Mutating an antibody against a bacterial DUF2283 domain-containing protein

Target sequence: MKVVKMFYDQEGDILEVRFAAGKEGKRTGIGLNEDVTLFCDCDYSEIQGLTILAYSKLVALPPQSLSELEEAPCEVKEKVRKLLQGERLQPFLSLENDGLRLHDVRVTQLASA

Starting antibody Fv, with VH and VL each numbered sequentially: VH: QVQLKESGPGLVAPSQSLSITCTVSGFSLTDHSVNWVRQPPGKGLEWLGMIRGDGDIFYNSALKSRLSISKDNSKSQVFLKMNSLHTDDTARYYCARTYQNAMAYWGQGTTLTVSS VL: DIQMTQSPASLSASVGETVTITCRASGNIRRLLAWYQQKQGKSPQLLVYYFTTLADGVPSRFSGSGSGTQYSLKINSLQPEDFGSYYCQHYRRSQWTFGGGTKLEIK

Predicted complex (target, then binder):
């Protein structure tokens, strides 16, 4: 796990996470739903960041839908689903029965690797 | 295929109320947000509000006292109501669906003229 | 609420030139920003979302940048189809707010 920066904007209720990037170049945003956005390289091979809106609300709810990812091209959808199974995102979210469970990192110690 | 279409009265007198309907197809209103935006002739875009898939509603704070947004998920319709119309409310009114936290799909808009 | 001031309000440029449009927010918008293009008589179209990501079909001559309170849209090597109006928009705190717009005209 190589988190470079984690920031919780309390006024905006926004969690922002930045990971160490192994690939250079422009990063691409891809929303999973209206509140959860991943950032990765243009080939969707490496997670580089994560933004969660309405964070305190979402961590208290049942798993959320992937409504925006479902509208992505099939190739992109498959690559992003593979990224979601990777270790970088595991402290923050997980897939459960076609839904996205968000974890509350504000109440647990995030590993400071 | 995502489509949105606005329909409204066209012409309304001052002090009356406006009701505009956005009819959508190609997506479920329970999964996506729909925004209302207006544009007075020759002027810029003004966001009016949005209704989210879960039913939460957000309004432009400057107009909130006059606006009401609602929807009927089963009819695929989103409604905009505005009270106490002024001639300054003359504009083209758009509905737009959110994708990637931006208004990616727009209707063609409908013109409202507020005139005596 | 966080207001957006867009500059310039209008701009004349020739085909082939590079132009930059700037939006300044009255408070930090945390890169929660999009750009739209509106050609005369048409509905707006999304150009850029997540402050730097190009929407599908948008040419690579468009680029977004910025942080904090200042954001820019750059258009390299203007083409005839690029003339029209441009709007920035932030969505921090669920208050979706447009800038005042920039009208880009052919010189």
């Amino acid at each position: 796990m190589k988190v470079v920066k984690m920031f919780y904007d309390q006024e905006g209720d926004i969690l922002e996470v930045r990971f160490a990037a192994g690939k250079e170049g422009k990063r691409t945003g891809i929303g999973l739903n209206e509140d959860v956005t991943l950032f990765c390289d243009c080939d969707y091979s490496e997670i580089q960041g994560l933004t969660i809106l309405a964070y305190s609300k979402l961590v208290a709810l049942p798993p959320q839908s992937l409504s925006e990812l479902e509208e992505a091209p099939c190739e992109v959808k498959e690559k992003v689903r593979k990224l979601l199974q990777g270790e970088r995102l595991q402290p923050f979210l997980s897939l459960e029965n076609d839904g996205l469970r968000l974890h509350d990192v504000r109440v647990t110690q995030l590993a400071s690797a | 295929q995502v489509q949105l279409k606005e329909s409204g009265p066209g012409l309304v007198a001052p002090s009356q109320s406006l009701s505009i309907t956005c009819t959508v197809s190609g997506f479920s209103l329970t999964d996506h947000s729909v925004n209302w935006v207006r544009q007075p002739p020759g002027k810029g875009l003004e966001w009016l509000g949005m209704i989210r898939g879960d039913g939460d509603i957000f309004y432009n704070s400057a107009l909130k006292s006059r606006l009401s947004i609602s929807k009927d998920n089963s009819k695929s319709q989103v409604f905009l109501k505005m009270n106490s119309l002024h001639t300054d409310d003359t504009a083209r009114y758009y509905c737009a669906r959110t994708y990637q936290n931006a208004m990616a799909y727009w209707g063609q808009g409908t013109t409202l003229t507020v005139s005596s | 609420d966080i207001q957006m001031t867009q500059s310039p309000a209008s701009l004349s440029a020739s085909v082939g030139e590079t132009v930059t449009i700037t939006c300044r927010a009255s408070g930090n918008i945390r890169r929660l920003l999009a750009w739209y293009q509106q050609k005369q008589g048409k509905s707006p179209q999304l150009l850029v979302y997540y402050f730097t990501t190009l929407a599908d079909g948008v040419p690579s001559r468009f680029s977004g940048s910025g942080s904090g309170t200042q954001y820019s849209l750059k258009i390299n090597s203007l083409q005839p189809e690029d003339f029209g109006s441009y709007y920035c928009q932030h969505y921090r705190r669920s208050q979706w707010t447009f800038g005042g717009g920039t009208k880009l005209e052919i010189k």

All structures and binding effects here are computed predictions, not measurements.

Does VH p.Asn101Gln make the antibody stickier to the target? Prediction: no, less sticky than the starting design, our reference. The longer amide trades a hydrogen bond with the target's Glu34 backbone for one with Thr37. VL Tyr50 loses its own hold on Thr37, so the extra reach may disturb neighbouring contacts.

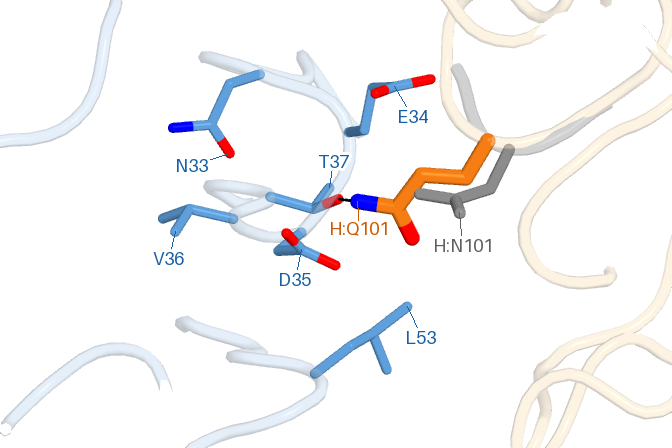
VH p.Asn101Gln near target Glu34 and Thr37, with the old side chain gray, the new one orange and target residues blue. In every panel, a dashed line is a polar contact in that particular model; the discussion ignores those that don't recur across predictions.

Are VH p.Asp31Gly and VL p.Arg92Tyr favourable together? Prediction: yes, favourable, and this mutant becomes the reference. Tyr92 replaces a salt bridge to target Asp9 with a hydrogen bond and lies against Gly12 and Ile14, while Gly31 loses a backbone bond to target Ser67. A polar-tipped ring plausibly suits that mixed patch, though either mutation could be responsible.

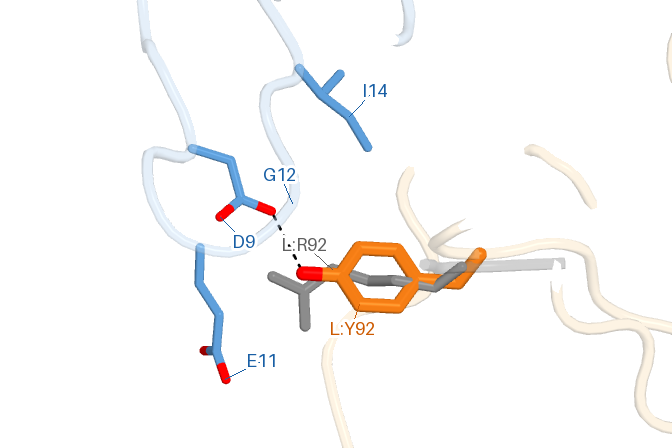
VL p.Arg92Tyr beside target Asp9, Gly12 and Ile14.

Is VH p.His32Phe bad news for binding? Prediction: no, it's neutral news. A hydrogen bond to target Glu71 gives way to packing against Ser67, Glu68 and Glu71, apparently an even trade.

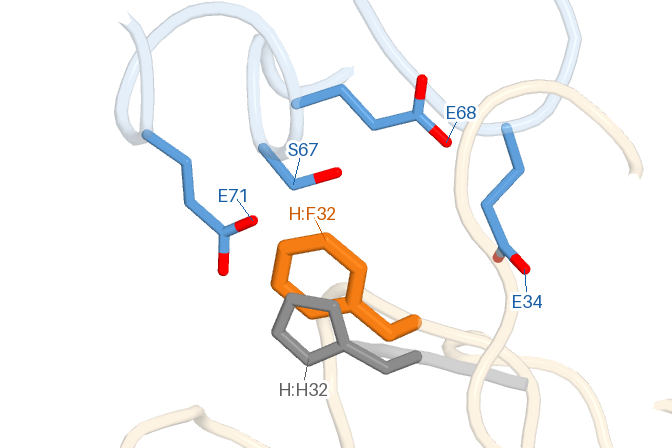
VH p.His32Phe beside target Ser67, Glu68 and Glu71.

Tighter or looser binding after VH p.Thr98His and VH p.Asn101His? Prediction: looser. Where threonine only grazed the target, His98 rests on Glu34 and hydrogen-bonds to Glu68. His101 keeps the bond to the target's Glu34 backbone but exchanges one with Thr37 for contact with Leu53. These contacts don't readily explain the drop.

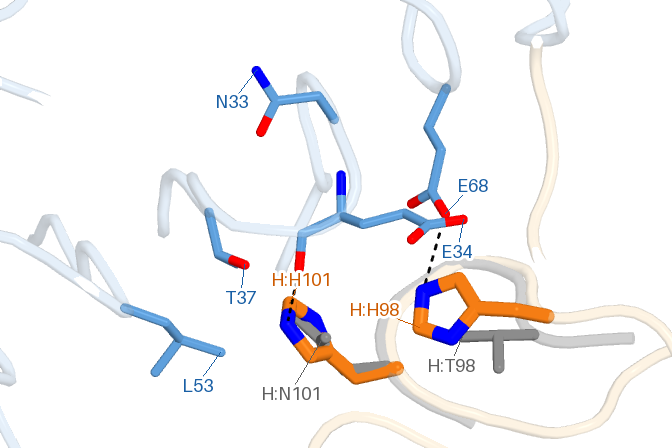
VH p.Thr98His and p.Asn101His among target Glu34, Thr37, Leu53 and Glu68.

Would VH p.Asp56Trp with VL p.Thr52Trp strengthen the grip? Prediction: no, it weakens greatly. Trp56 gives up a salt bridge to target Lys57 and finds no lasting partner. Trp52 reaches target Lys26 and Arg27, which threonine hardly approached. Two bulky rings may be hard to accommodate, but their effects can't be separated.

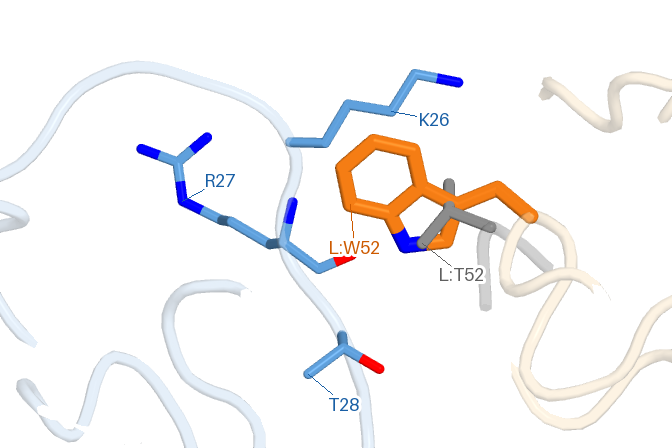
VL p.Thr52Trp beside target Lys26, Arg27 and Thr28.

Do VH p.Ser33Tyr and VH p.Arg97Asn make the antibody stickier? Prediction: no, far less sticky. In the reference, Ser33 hydrogen-bonds to target Glu34 and Arg97 forms a salt bridge with target Glu71. With both replaced, the antibody can't be placed reliably on the target.

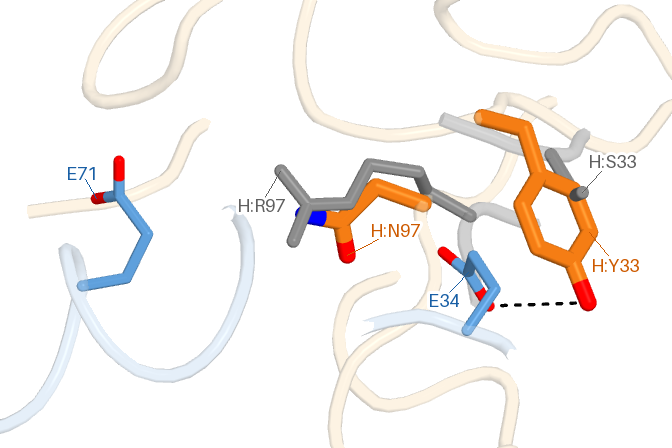
VH p.Ser33Tyr and p.Arg97Asn with target Glu34 and Glu71.

Is VH p.Arg97Asn favourable on its own? Prediction: no, highly unfavourable. Again, no trustworthy binding arrangement emerges. Asparagine is short and neutral, which suggests that arginine's reach and charge toward target Glu71 anchor the complex.

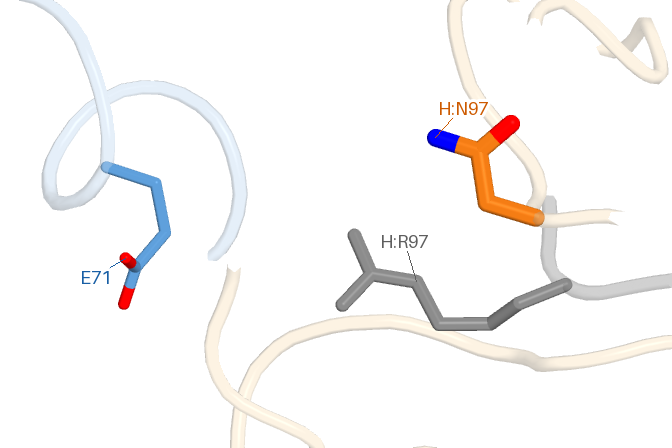
VH p.Arg97Asn with target Glu71.

Does VL p.Arg30Ile spell trouble for binding? Prediction: no, binding rises, and this mutant is the new reference. Arginine touched target Phe7 and formed salt bridges with Asp9 and Glu16, whereas isoleucine simply sits against Ile14. Confining a long, charged side chain here may cost more than its salt bridges repay.

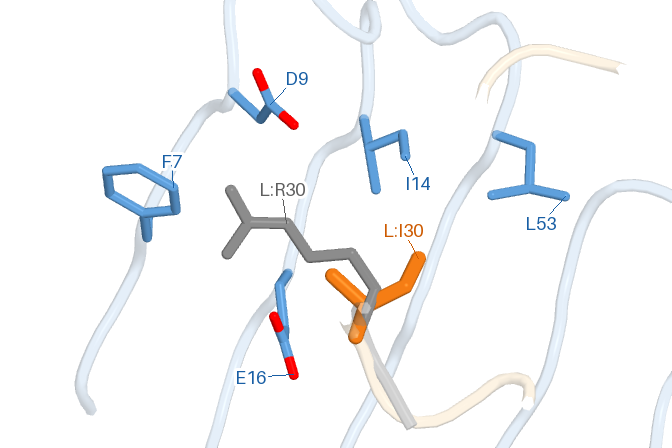
VL p.Arg30Ile near target Phe7, Asp9, Ile14 and Glu16.

Tighter or looser after VH p.Thr98Ala? Prediction: neither, really. Both side chains only skim target Glu34 and Glu68, so threonine's hydroxyl seems to contribute little.

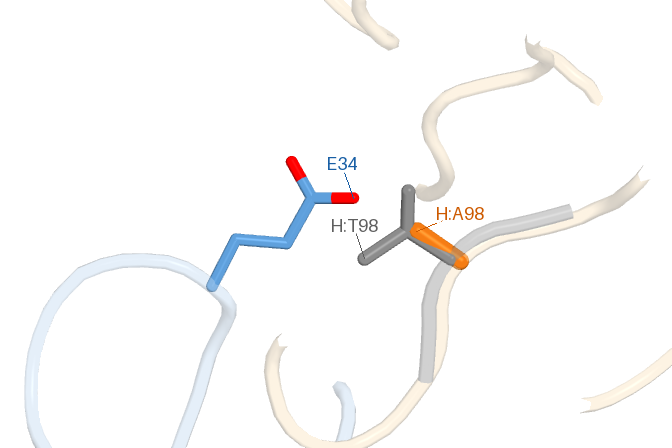
VH p.Thr98Ala near target Glu34.

Would VL p.Arg31Phe with VL p.Tyr49Lys firm up the hold? Prediction: no, binding stays roughly where it was. Phe31 removes a positive charge near target Arg27 and moves from Phe39 to Thr51 and Leu53. Framework position 49 just brushes target Gly29 either way. VL Ile30 and Leu32 lose their packing, perhaps cancelling any gain.

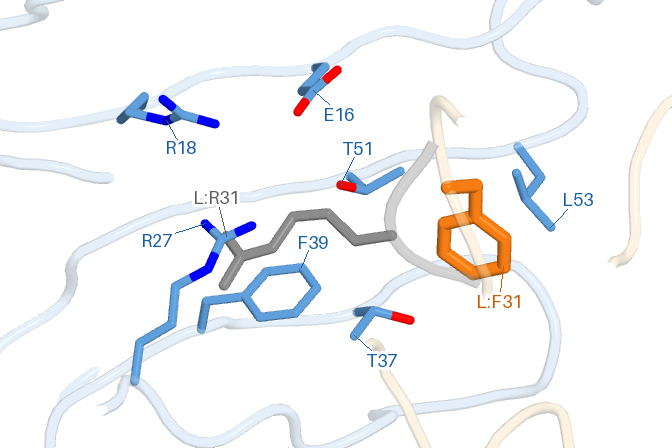
VL p.Arg31Phe near target Arg27, Phe39, Thr51 and Leu53.

Does VL p.Thr52Tyr add stickiness? Prediction: no, it's about equally sticky. Threonine in this reference hydrogen-bonds to the target's Arg27 backbone, and tyrosine leans on that residue instead. So this position can take at least one kind of ring.

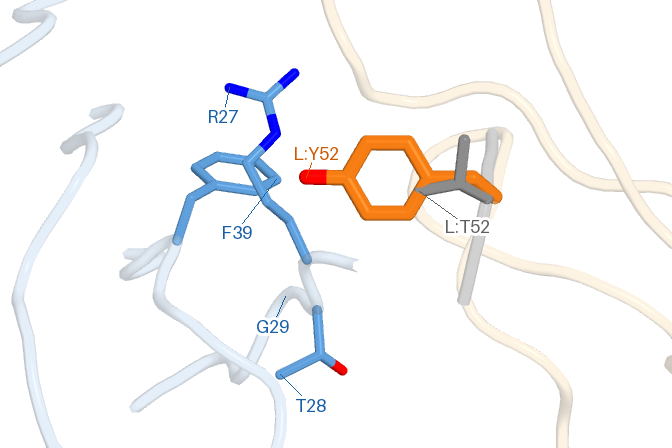
VL p.Thr52Tyr beside target Arg27 and Thr28.

Could VH p.Tyr99Phe with VL p.Ile30His be a favourable change? Prediction: neutral, neither favourable nor harmful. Phe99 preserves the packing on target Glu68 and Glu71, suggesting the hydroxyl is dispensable. His30 still touches target Ile14, adds Phe7 and hydrogen-bonds to Asp9 and Glu16, but VH Asn101 loses both its hydrogen bonds.

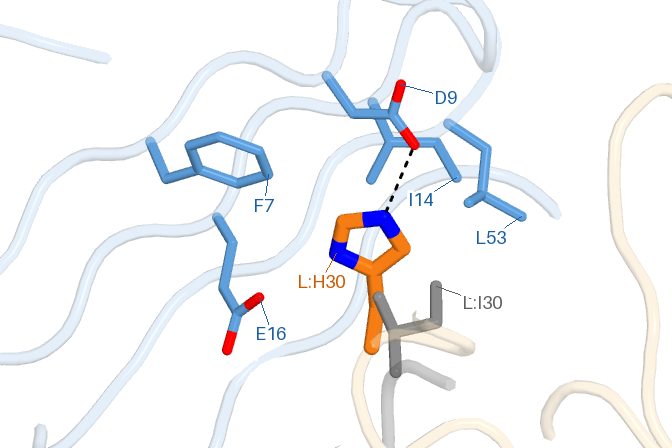
VL p.Ile30His among target Phe7, Asp9, Ile14 and Glu16.

Are VH p.Ser33Tyr and VL p.Arg31Leu bad news together? Prediction: yes, binding suffers badly. Leu31 keeps arginine's contact with target Phe39. Tyr33 retains its backbone bond to target Glu34 but loses the side-chain one, and VH Arg52 and Asn101 lose their links to Glu34 too. Crowding by tyrosine is a plausible cause, though it isn't tested alone.

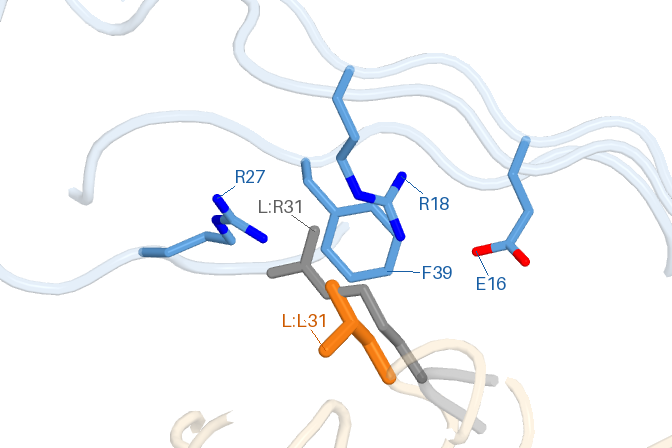
VL p.Arg31Leu near target Arg18, Arg27 and Phe39.

Tighter or looser with VH p.Tyr99Val and VH p.Gln100Glu? Prediction: much looser. Tyr99 lay against target Glu68 and Glu71, while Gln100 hydrogen-bonded to Glu68 and the Gly31 backbone. Neither replacement keeps a stable contact, and the antibody shifts position. Losing a ring and adding negative charge beside the target's glutamates could both contribute.

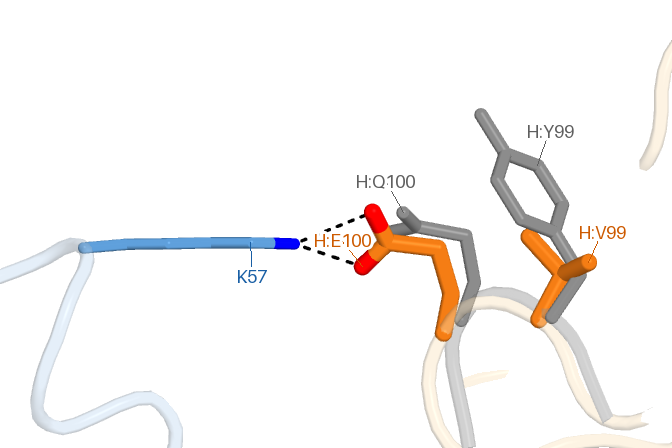
VH p.Tyr99Val and p.Gln100Glu with target Lys57, the old antibody overlaid on the new pose.

Would VH p.His32Phe with VL p.Arg31Asp strengthen the grip? Prediction: no, it stays about level. Phe32 again swaps its hydrogen bond for packing. Asp31 turns likely repulsion from target Arg27 into salt bridges with Arg18 and Arg27, but sits near the negative Glu16. This mixed patch may favour neither charge.

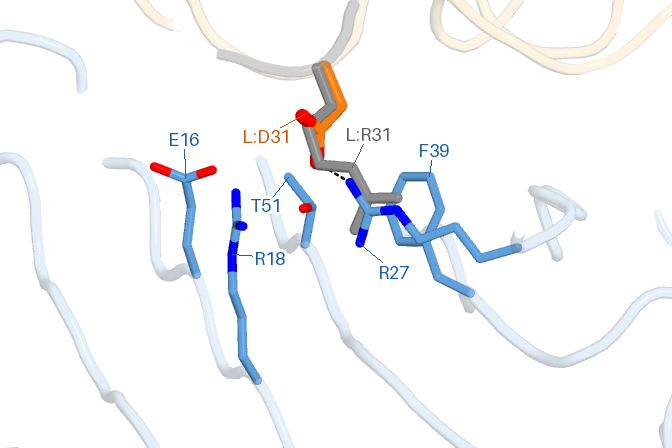
VL p.Arg31Asp among target Glu16, Arg18, Arg27 and Phe39.

Do VH p.Asp56Gln and VL p.Thr53Val make the antibody stickier? Prediction: yes, stickier, and both join the reference. Gln56 drops the salt bridge to target Lys57, leaving only a faint touch. Val53 trades a hydrogen bond with the target's Gly29 backbone for packing against Arg27, Thr28 and Phe39. That nonpolar fit may help, although the credit belongs to the pair.

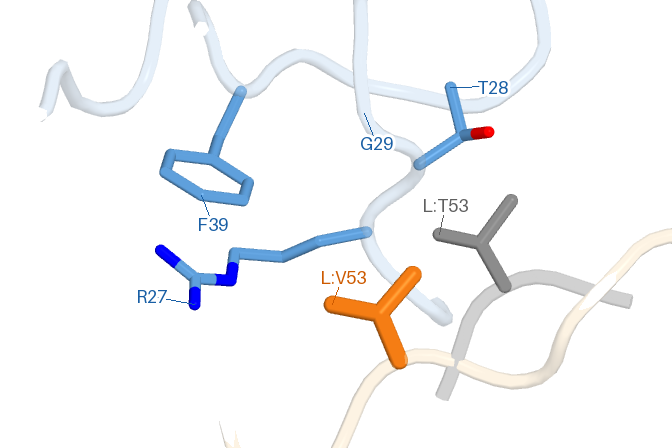
VL p.Thr53Val beside target Arg27, Thr28, Gly29 and Phe39.

Is combining VH p.His32Phe and VH p.Gly53Ser favourable? Prediction: no, unfavourable. Phe32 adds contact with target Glu71, and Ser53 bonds to target Glu34 through its side chain where glycine used its backbone. VL Ile30, Tyr49 and Val53 each lose some packing. Phe32 made little difference earlier, so serine is the likelier cause, though the reference has since changed.

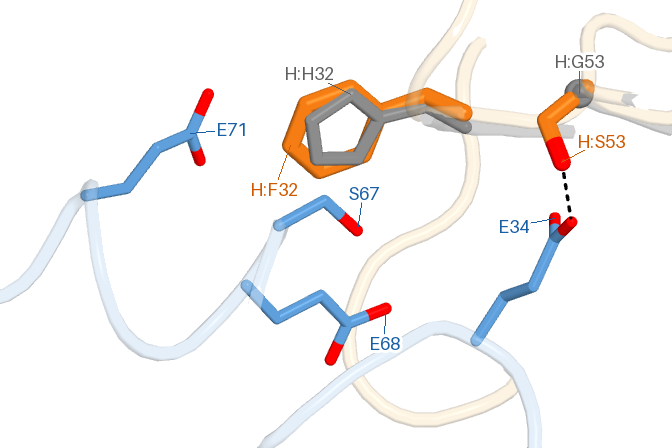
VH p.His32Phe and p.Gly53Ser near target Glu34, Ser67, Glu68 and Glu71.

Is VL p.Ile30Asn bad news for binding? Prediction: no, it's neutral. Asparagine gives up the packing on target Ile14, only grazing it and Glu16. The earlier gain here therefore probably owes more to removing arginine than to adding a hydrophobic contact.

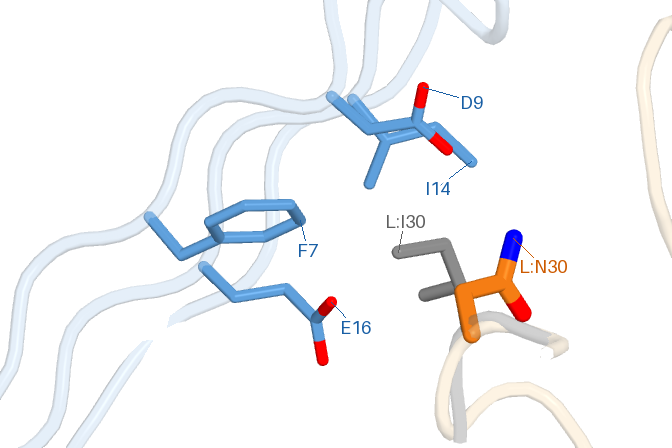
VL p.Ile30Asn near target Ile14 and Glu16.

The best design carries VH p.Asp31Gly and p.Asp56Gln with VL p.Arg30Ile, p.Thr53Val and p.Arg92Tyr. It has a confidently modelled interface and is predicted to bind far better than the start.

Final sequence: VH: QVQLKESGPGLVAPSQSLSITCTVSGFSLTGHSVNWVRQPPGKGLEWLGMIRGDGQIFYNSALKSRLSISKDNSKSQVFLKMNSLHTDDTARYYCARTYQNAMAYWGQGTTLTVSS VL: DIQMTQSPASLSASVGETVTITCRASGNIIRLLAWYQQKQGKSPQLLVYYFTVLADGVPSRFSGSGSGTQYSLKINSLQPEDFGSYYCQHYYRSQWTFGGGTKLEIK

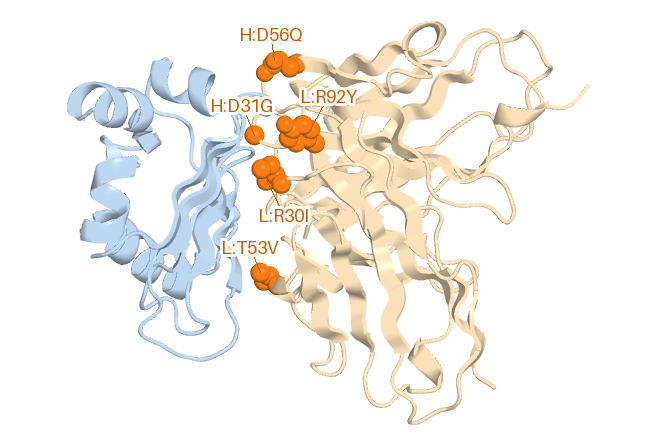
The final complex, with the target pale blue, the antibody pale orange and side chains that differ from the start shown as orange spheres.

What does this target want? In VH, the predictions favour Arg97 paired with target Glu71, a ring at 99 against Glu68, and neutral Gln100 beside it. They also favour small Ser33 and Gly53 around target Glu34, and the short amide of Asn101 near Thr37.

In VL, they favour an uncharged residue at 30. With less certainty, since each arrives with a second mutation, they favour Tyr92 by target Asp9 and Gly12, and nonpolar Val53 against Phe39. There appears to be some freedom at VH 32 and 98 and at VL 31.

The predictions argue against losing VH Arg97, enlarging VH 33 or 101, combining VH Val99 with Glu100, or placing tryptophans at both VH 56 and VL 52. Nor do they reward salt bridges for their own sake: every predicted improvement gives up at least one.